# Shaping a nanobody against the ribonuclease P protein

The starting design is a nanobody (VHH) modelled against the ribonuclease P protein component of Azoarcus sp.

Target sequence: MTDPAGADERFLGAHRLHKTDEFSSVFAFRRALRGRYFMLHYRPNALTTARLGVVVAKKLAKRANVRNLVKRIARERFRRQRTVLPAHDLIVRLHAPVTEASRAALNQDLLQLFGRLPQT

Starting design: QVQLVETGGGLVQPGGSLRLSCTASGYTISEYSSNWVRQAPGKGLEWLSGISGGSGNTYYVDSVKGRFTISRDNAKNTLYLQMNSLQPDDTAVYFCARLSGDGDTVDFDYWGQGTQVTVSS

In silico complex, binder last:
């Protein structure tokens, strides 16, 4: 690791779902926790770390800047908790409109969801 | 211009079957992941099934395995969902959606208008 000061909280390429097949595999496993704004889909993986994908459908957030903000909040929350999460492939998916949601409310929803993940 | 159009919804009796179609225009359907997602009245979106671009790998949630079959006809640029053994709780608007994985970003970037499926007792 070339950056030890923040290494455990970094969101690296190895911590991301990259391919649509990886997303479909998690969706097909059909294990999910429901929050006020987000669904957290999960599937145990054979790796040593959790990995994250984020889905924010245009149907629920039509403006690109809103979608990007939601994705940034989800990735930041994950980064802060990654090292204590079970080794799952995770998808944070927006399932409700966020037109009146504060950044604090979105972050709290994610914090609660990540804390509810079952251990492998 | 990318467009997805669903057809084939309707009213069926419990135990019945329907075949949904989703015709893509503005792109080649086999180059992207194609998915069926439904929304029951007053509920959120529920992902049901997907078929990968290229390889054609298929994925299903357990609750529809054995009852629903996703397929793709590349020559007609059309996605299908064969739905058998329908029950009242399958009542929903069914959408097709494209999942794009360009680079490090994956998103449902295009959706159809949806087609209503009603399973009435």
């Amino acid at each position: 690791m070339t950056d030890p000061a923040g290494a455990d909280e970094r969101f690296l390429g190895a911590h991301r779902l990259h391919k649509t097949d990886e997303f479909s595999s998690v969706f097909a496993f059909r294990r999910a926790l429901r929050g006020r704004y987000f669904m957290l889909h999960y599937r145990p993986n054979a790796l040593t770390t959790a990995r994250l994908g984020v889905v924010v459908a245009k149907k629920l957030a039509k403006r690109a800047n809103v979608r990007n903000l939601v994705k940034r909040i989800a990735r930041e929350r994950f980064r802060r908790q990654r090292t204590v999460l079970p080794a799952h492939d995770l998808i944070v998916r927006l399932h409700a409109p966020v037109t009146e949601a504060s950044r604090a409310a979105l972050n709290q929803d994610l914090l609660q969801l990540f804390g509810r993940l079952p251990q492998t | 211009q990318v467009q997805l159009v669903e057809t084939g919804g309707g009213l069926v009796q419990p135990g019945g079957s329907l075949r949904l179609s989703c015709t893509a225009s503005g792109y080649t359907i086999s180059e992207y992941s194609s998915n069926w997602v439904r929304q029951a009245p007053g509920k959120g979106l529920e992902w049901l099934s997907g078929i990968s671009g290229g390889s054609g790998n298929t994925y299903y949630v357990d609750s529809v395995k054995g009852r629903f079959t996703i397929s793709r006809d590349n020559a007609k640029n059309t996605l299908y969902l064969q739905m058998n053994s329908l029950q009242p709780d399958d009542t929903a608007v069914y959408f097709c959606a494209r999942l794009s994985g360009d680079g490090d970003t994956v998103d449902f970037d295009y959706w159809g208008q949806g087609t209503q499926v009603t399973v009435s007792s």

All structures and changes in binding here are computed, not measured. Numbering runs sequentially along each chain and follows no antibody scheme.

The binder uses its framework as well as its CDR loops. Framework Trp47 lies against target Ser24, Phe27 and Ala28, Glu46 forms a salt bridge with target Arg30, and Phe95 and Trp111 rest on target Lys59. In CDR2, Tyr59 covers target Asp21, Ser24 and Ser25. CDR3 offers hydrophobic side chains to target Phe23 and Phe27, and acidic ones to target Arg16 and Lys71.

Each mutant is built on the best design so far, the incumbent, and compared with it. Mutated residues always belong to the binder.

## Leu99 to Met and Asp104 to Gly

In the mutant with Leu99 to Met and Asp104 to Gly, predicted binding is stronger than in the starting design. Within CDR3, Met99 keeps leucine's contact with target Thr20 and also reaches Phe23. Gly104 gives up the salt bridge to target Arg16, while binder Tyr59 gains a hydrogen bond to target Asp21. Methionine's reach or glycine's backbone freedom could be responsible. Both are carried forward.

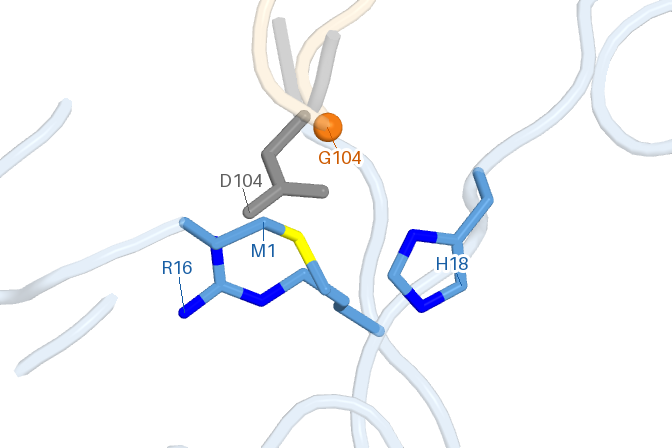
Asp104 to Gly, with the old side chain in gray, the new residue in orange, and target residues including Arg16 and His18 in blue. Only one of the repeated predictions is pictured each time, with dashes for its possible hydrogen bonds; the text follows the consensus of the predictions, so the two can differ.

## Ser52 to Ile

With Ser52 to Ile introduced, predicted affinity falls. This CDR2 serine only grazes target Asp21, and the mutant cannot be placed reliably. A bulky hydrocarbon may be unwelcome beside a carboxylate. Serine stays.

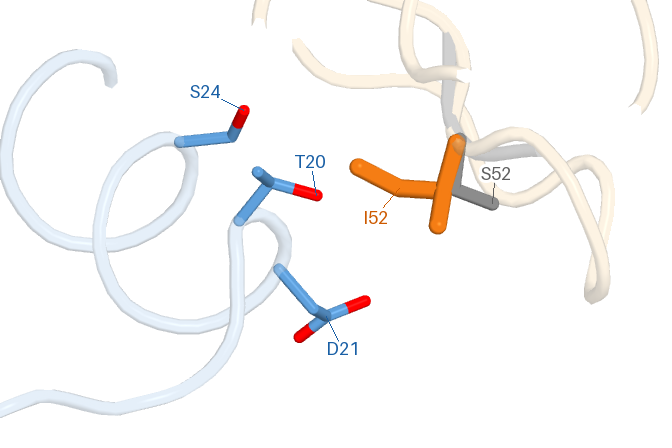
Ser52 to Ile, near target Thr20, Asp21 and Ser24.

## Ser52 to Asn

Relative to the incumbent, Ser52 to Asn gives a roughly equivalent predicted binder. Asparagine hydrogen-bonds to target Thr20 and Asp21, and further hydrogen bonds appear elsewhere, but binder Met99 loses target Phe23. The position seems to tolerate a polar group, although the new bonds may merely replace bonds to water. Serine is retained.

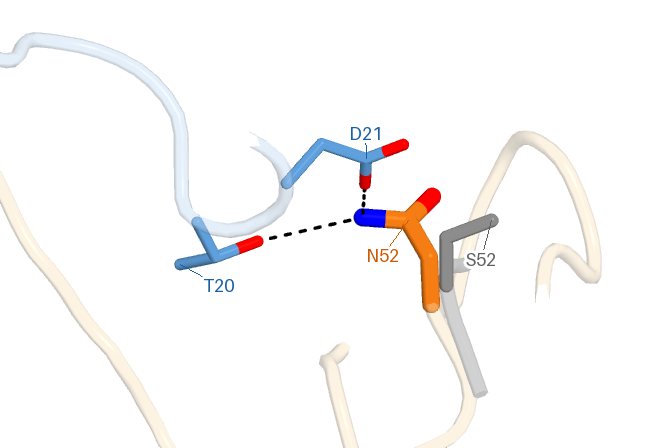
Ser52 to Asn, beside target Thr20 and Asp21.

## Tyr59 to Asp and Val106 to Ile

In the mutant with Tyr59 to Asp and Val106 to Ile, computed binding is far weaker than in the incumbent, and neither is kept. No dependable pose emerges. Aspartate removes the ring lying on the target helix and would put a negative charge near target Asp21. Isoleucine might crowd the spot where CDR3 Val106 meets target Phe23.

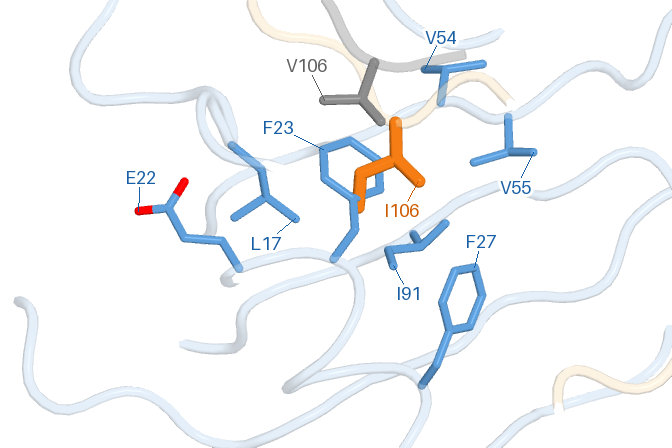
Val106 to Ile, laid onto the earlier design's pose, among target residues including Phe23, Phe27 and Val55.

## Val106 to Thr

With Val106 to Thr alone, predicted affinity drops steeply, so valine stays. The mutant's placement is uncertain. Threonine has nearly valine's shape but swaps a methyl for a hydroxyl, which suggests that the contact with target Phe23 needs to be nonpolar.

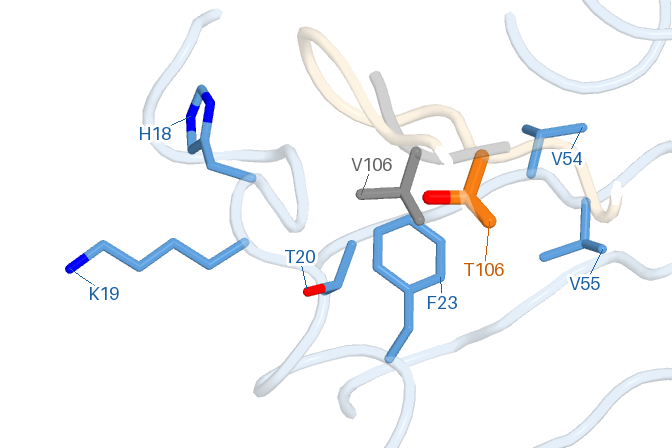
Val106 to Thr, with target residues including Phe23, Val54 and Val55.

## Gly101 to Leu and Asp107 to Met

Relative to the incumbent, Gly101 to Leu with Asp107 to Met makes a better predicted binder. Where glycine only brushed target Thr20, Leu101 nestles against His18, Lys19, Thr20 and Phe23. Met107 trades the salt bridge to target Lys71 for packing against Val56, Lys58 and Arg67. Lysine and arginine have long hydrocarbon stems, so even a basic patch can suit a nonpolar partner.

Elsewhere, binder Thr105 gains target Val54 and the backbone of binder Gly103 bonds to target Arg75, while binder Leu45 loses its backbone bond to target Arg93. Both CDR3 mutations are carried forward, their separate contributions unknown.

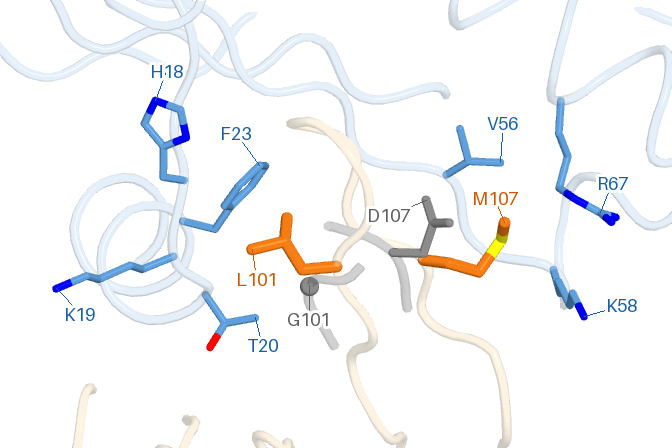
Gly101 to Leu and Asp107 to Met, with target residues including His18, Phe23, Val56 and Arg67.

## Gly103 to Trp, Thr105 to Asp and Met107 to Tyr

In the mutant combining Gly103 to Trp, Thr105 to Asp and Met107 to Tyr, modelled binding is far weaker. The backbone bond from position 103 moves from target Arg75 to Arg16. Asp105 forms salt bridges with target Lys71 and Arg75 but leaves Val54, and Tyr107 turns to target Lys71, abandoning methionine's patch. Binder Gly104 also loses its backbone pairing with target Val54. The new charge pairs apparently cannot repay these losses, and the incumbent stands.

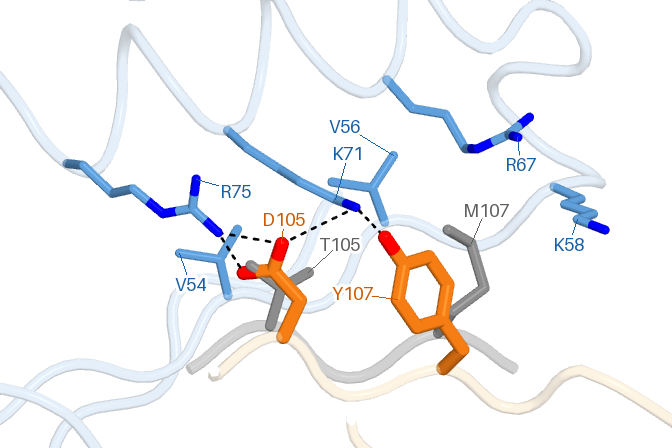
Thr105 to Asp and Met107 to Tyr, with target residues including Val54, Lys71 and Arg75.

## Tyr59 to Leu and Gly103 to Val

With Tyr59 to Leu and Gly103 to Val introduced, expected affinity falls sharply, and both are dropped. There is no trustworthy pose to inspect. Leucine cannot supply tyrosine's hydrogen bond to target Asp21, and branched valine might distort the loop where it bonds to target Arg75.

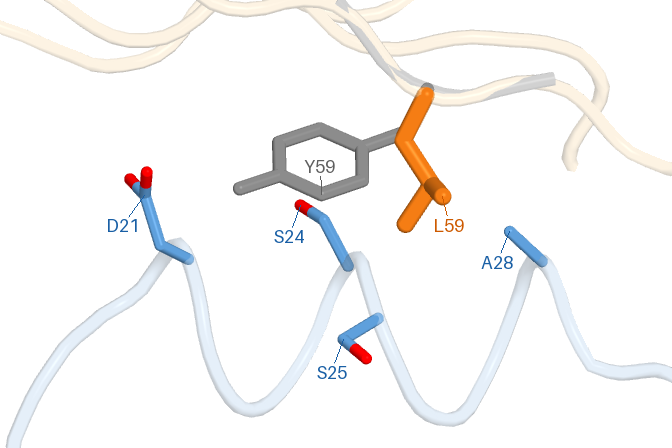
Tyr59 to Leu, laid onto the earlier design's pose, beside target Asp21, Ser24, Ser25 and Ala28.

## Tyr59 to Thr, Thr105 to Leu and Met107 to Tyr

Relative to the incumbent, Tyr59 to Thr, Thr105 to Leu and Met107 to Tyr make a far poorer predicted binder, with no reliable placement. They remove the ring on the target helix, the hydroxyl near target Arg75 and the flexible chain against target Val56. Any of these losses could matter, and none of the mutations is kept.

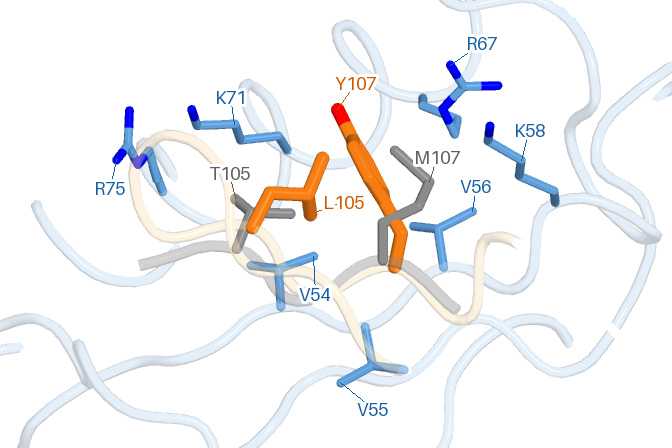
Thr105 to Leu and Met107 to Tyr, near target residues including Val54, Val56 and Arg75.

## Tyr59 to Thr and Thr105 to Val

In the mutant with Tyr59 to Thr and Thr105 to Val, predicted binding is weaker. Thr59 reaches only target Ser24, and target Asp21 loses its hydrogen bonds from binder positions 57 and 59. Val105 preserves packing against target Val54 and Lys71 but lacks the bond to Arg75. Lost polar contacts and a smaller footprint plausibly explain the decline. The incumbent remains.

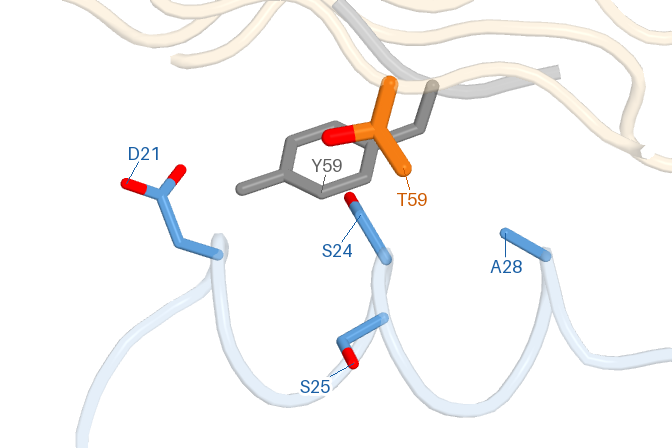
Tyr59 to Thr, facing target Asp21, Ser24, Ser25 and Ala28.

## Ser33 to Ala, Ser100 to Thr and Gly103 to Ala

With Ser33 to Ala, Ser100 to Thr and Gly103 to Ala introduced, predicted affinity rises, and all are carried forward. In CDR1, Ala33 touches target Thr20 as serine did. Position 100 still has no lasting target contact, Ala103 keeps the backbone bond to target Arg75, and binder Met99 loses a contact with target Phe27. The contacts do not explain the gain.

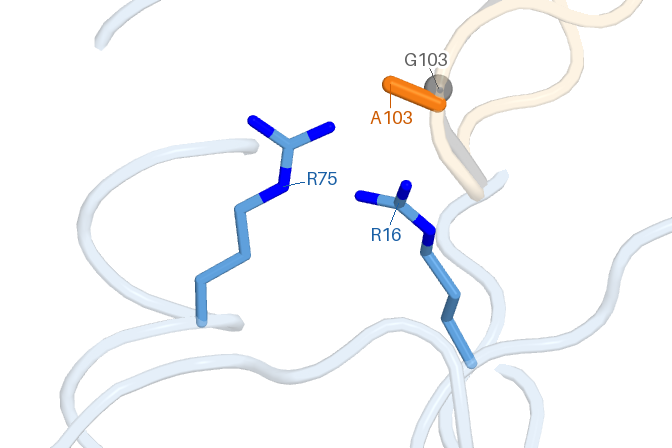
Gly103 to Ala, with target Arg16 and Arg75.

## Asn35 to Ser

Relative to the incumbent, Asn35 to Ser makes a better predicted binder and is adopted. Neither residue at this CDR1 position steadily touches the target. Binder Leu101 loses target Thr20, and binder Val106 loses target Val55. The benefit may be indirect, perhaps from extra room beneath CDR3.

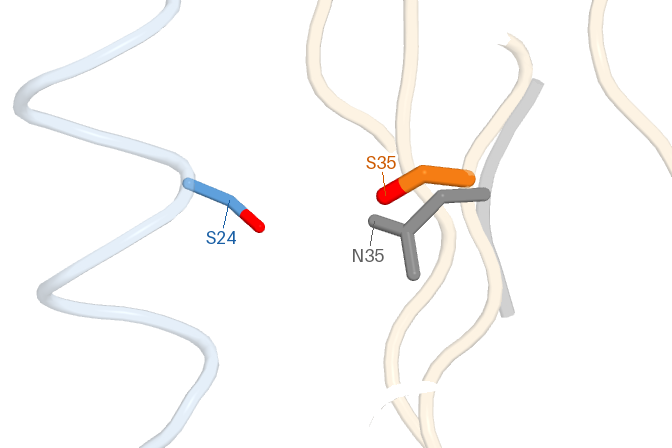
Asn35 to Ser, with target Ser24.

## Ala103 to Gly

In the Ala103 to Gly mutant, computed binding is weaker, so alanine stays. By now Ala103 only skims target Arg16, whereas glycine restores the backbone bond to target Arg75, so contacts alone would suggest the opposite result. This reversal isolates a benefit from alanine, possibly through reduced loop flexibility.

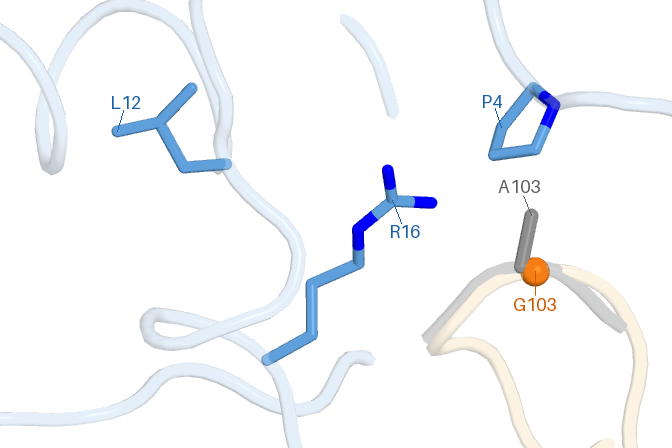
Ala103 to Gly, near target Pro4, Leu12 and Arg16.

## Met99 to Leu, Thr105 to Met and Phe108 to Asp

With Met99 to Leu, Thr105 to Met and Phe108 to Asp introduced, modelled affinity falls a long way. Leu99 retains target Thr20, and Met105 adds packing against target Phe11 and Arg75. However, Phe108 had rested on target Ala57 and paired its backbone with Val56 and Lys58, and Asp108 scarcely meets that stretch. Hydrogen bonds to target Asp21 and Arg30 also disappear. Detachment from the target strand is a plausible cause, though aspartate is not tested alone. None is kept.

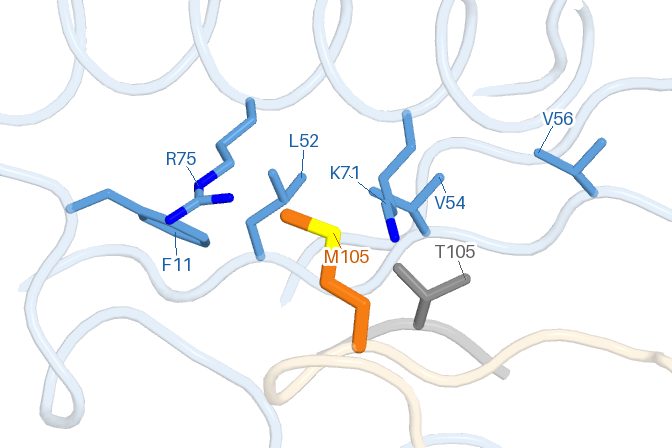
Thr105 to Met, among target residues including Phe11, Val54, Lys71 and Arg75.

## Leu101 to Asn and Asp109 to Tyr

Relative to the incumbent, Leu101 to Asn with Asp109 to Tyr makes a far poorer predicted binder. Asn101 bonds to the backbone of target His18 but forfeits leucine's packing against His18, Lys19 and Phe23. Tyr109, also in CDR3, leans on target Lys58 as aspartate did. Other losses include the pairing of binder Gly104 with target Val54. Reduced hydrophobic contact may contribute, and both mutations are discarded.

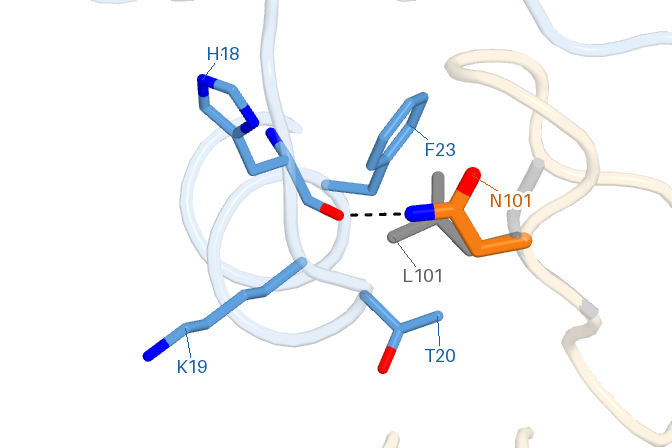
Leu101 to Asn, beside target His18, Lys19, Thr20 and Phe23.

## Gly104 to Met and Phe108 to Ile

In the mutant with Gly104 to Met and Phe108 to Ile, predicted binding is far weaker. Both positions keep their backbone pairing. Met104 adds packing against target Arg16, Leu52, Val54 and Arg75, and Ile108 shifts from target Ala57 to Val55. Meanwhile, framework Leu45 and Phe95 lose target Lys59. That loss, or strain from replacing glycine, may outweigh the added contacts. The incumbent holds.

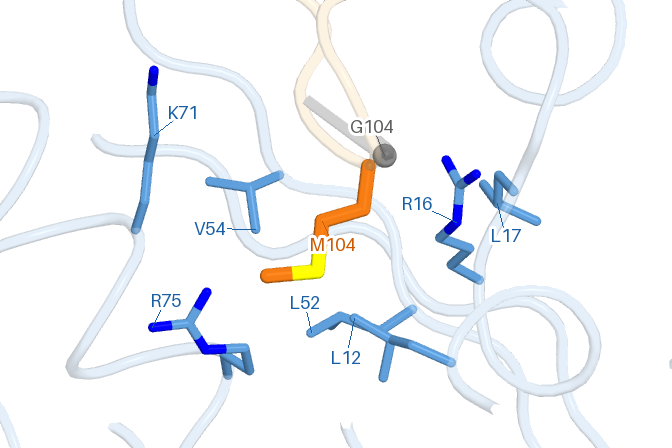
Gly104 to Met, among target residues including Arg16, Leu52, Val54 and Arg75.

## The final design

The overall best carries Ser33 to Ala, Asn35 to Ser, Leu99 to Met, Ser100 to Thr, Gly101 to Leu, Gly103 to Ala, Asp104 to Gly and Asp107 to Met. It is predicted to bind far better than the starting design, with a confidently modelled interface.

Final sequence: QVQLVETGGGLVQPGGSLRLSCTASGYTISEYASSWVRQAPGKGLEWLSGISGGSGNTYYVDSVKGRFTISRDNAKNTLYLQMNSLQPDDTAVYFCARMTLDAGTVMFDYWGQGTQVTVSS

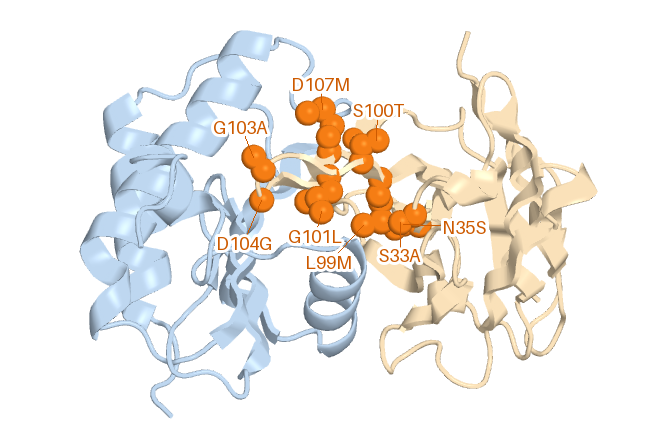
The whole final complex, with the target in pale blue, the binder in pale orange and side chains that differ from the start as orange spheres.

## What this target wants

The predictions favor a CDR3 that runs along the target strand, with binder Gly104, Val106 and Phe108 pairing backbone to backbone with target Val54, Val56 and Lys58. They favor nonpolar side chains around this pairing: binder Met99 on target Thr20, Leu101 and Val106 on target Phe23, Met107 on target Val56 and its basic neighbors, and Phe108 on target Ala57. Small residues suit binder positions 35 and 103, where serine and alanine each have support from a single mutation.

The favored design also keeps Asn57 and aromatic Tyr59 bonded to target Asp21, Trp47 on the same helix, Glu46 paired with target Arg30, and Leu45, Phe95 and Trp111 around target Lys59.

The predictions argue against polar threonine at binder position 106 and hydrophobic isoleucine at 52. Replacing binder Tyr59, Thr105 or Phe108 also fares poorly, though these are only changed in combination. Extra salt bridges or packing are not favored when they cost the strand pairing or the framework's hold.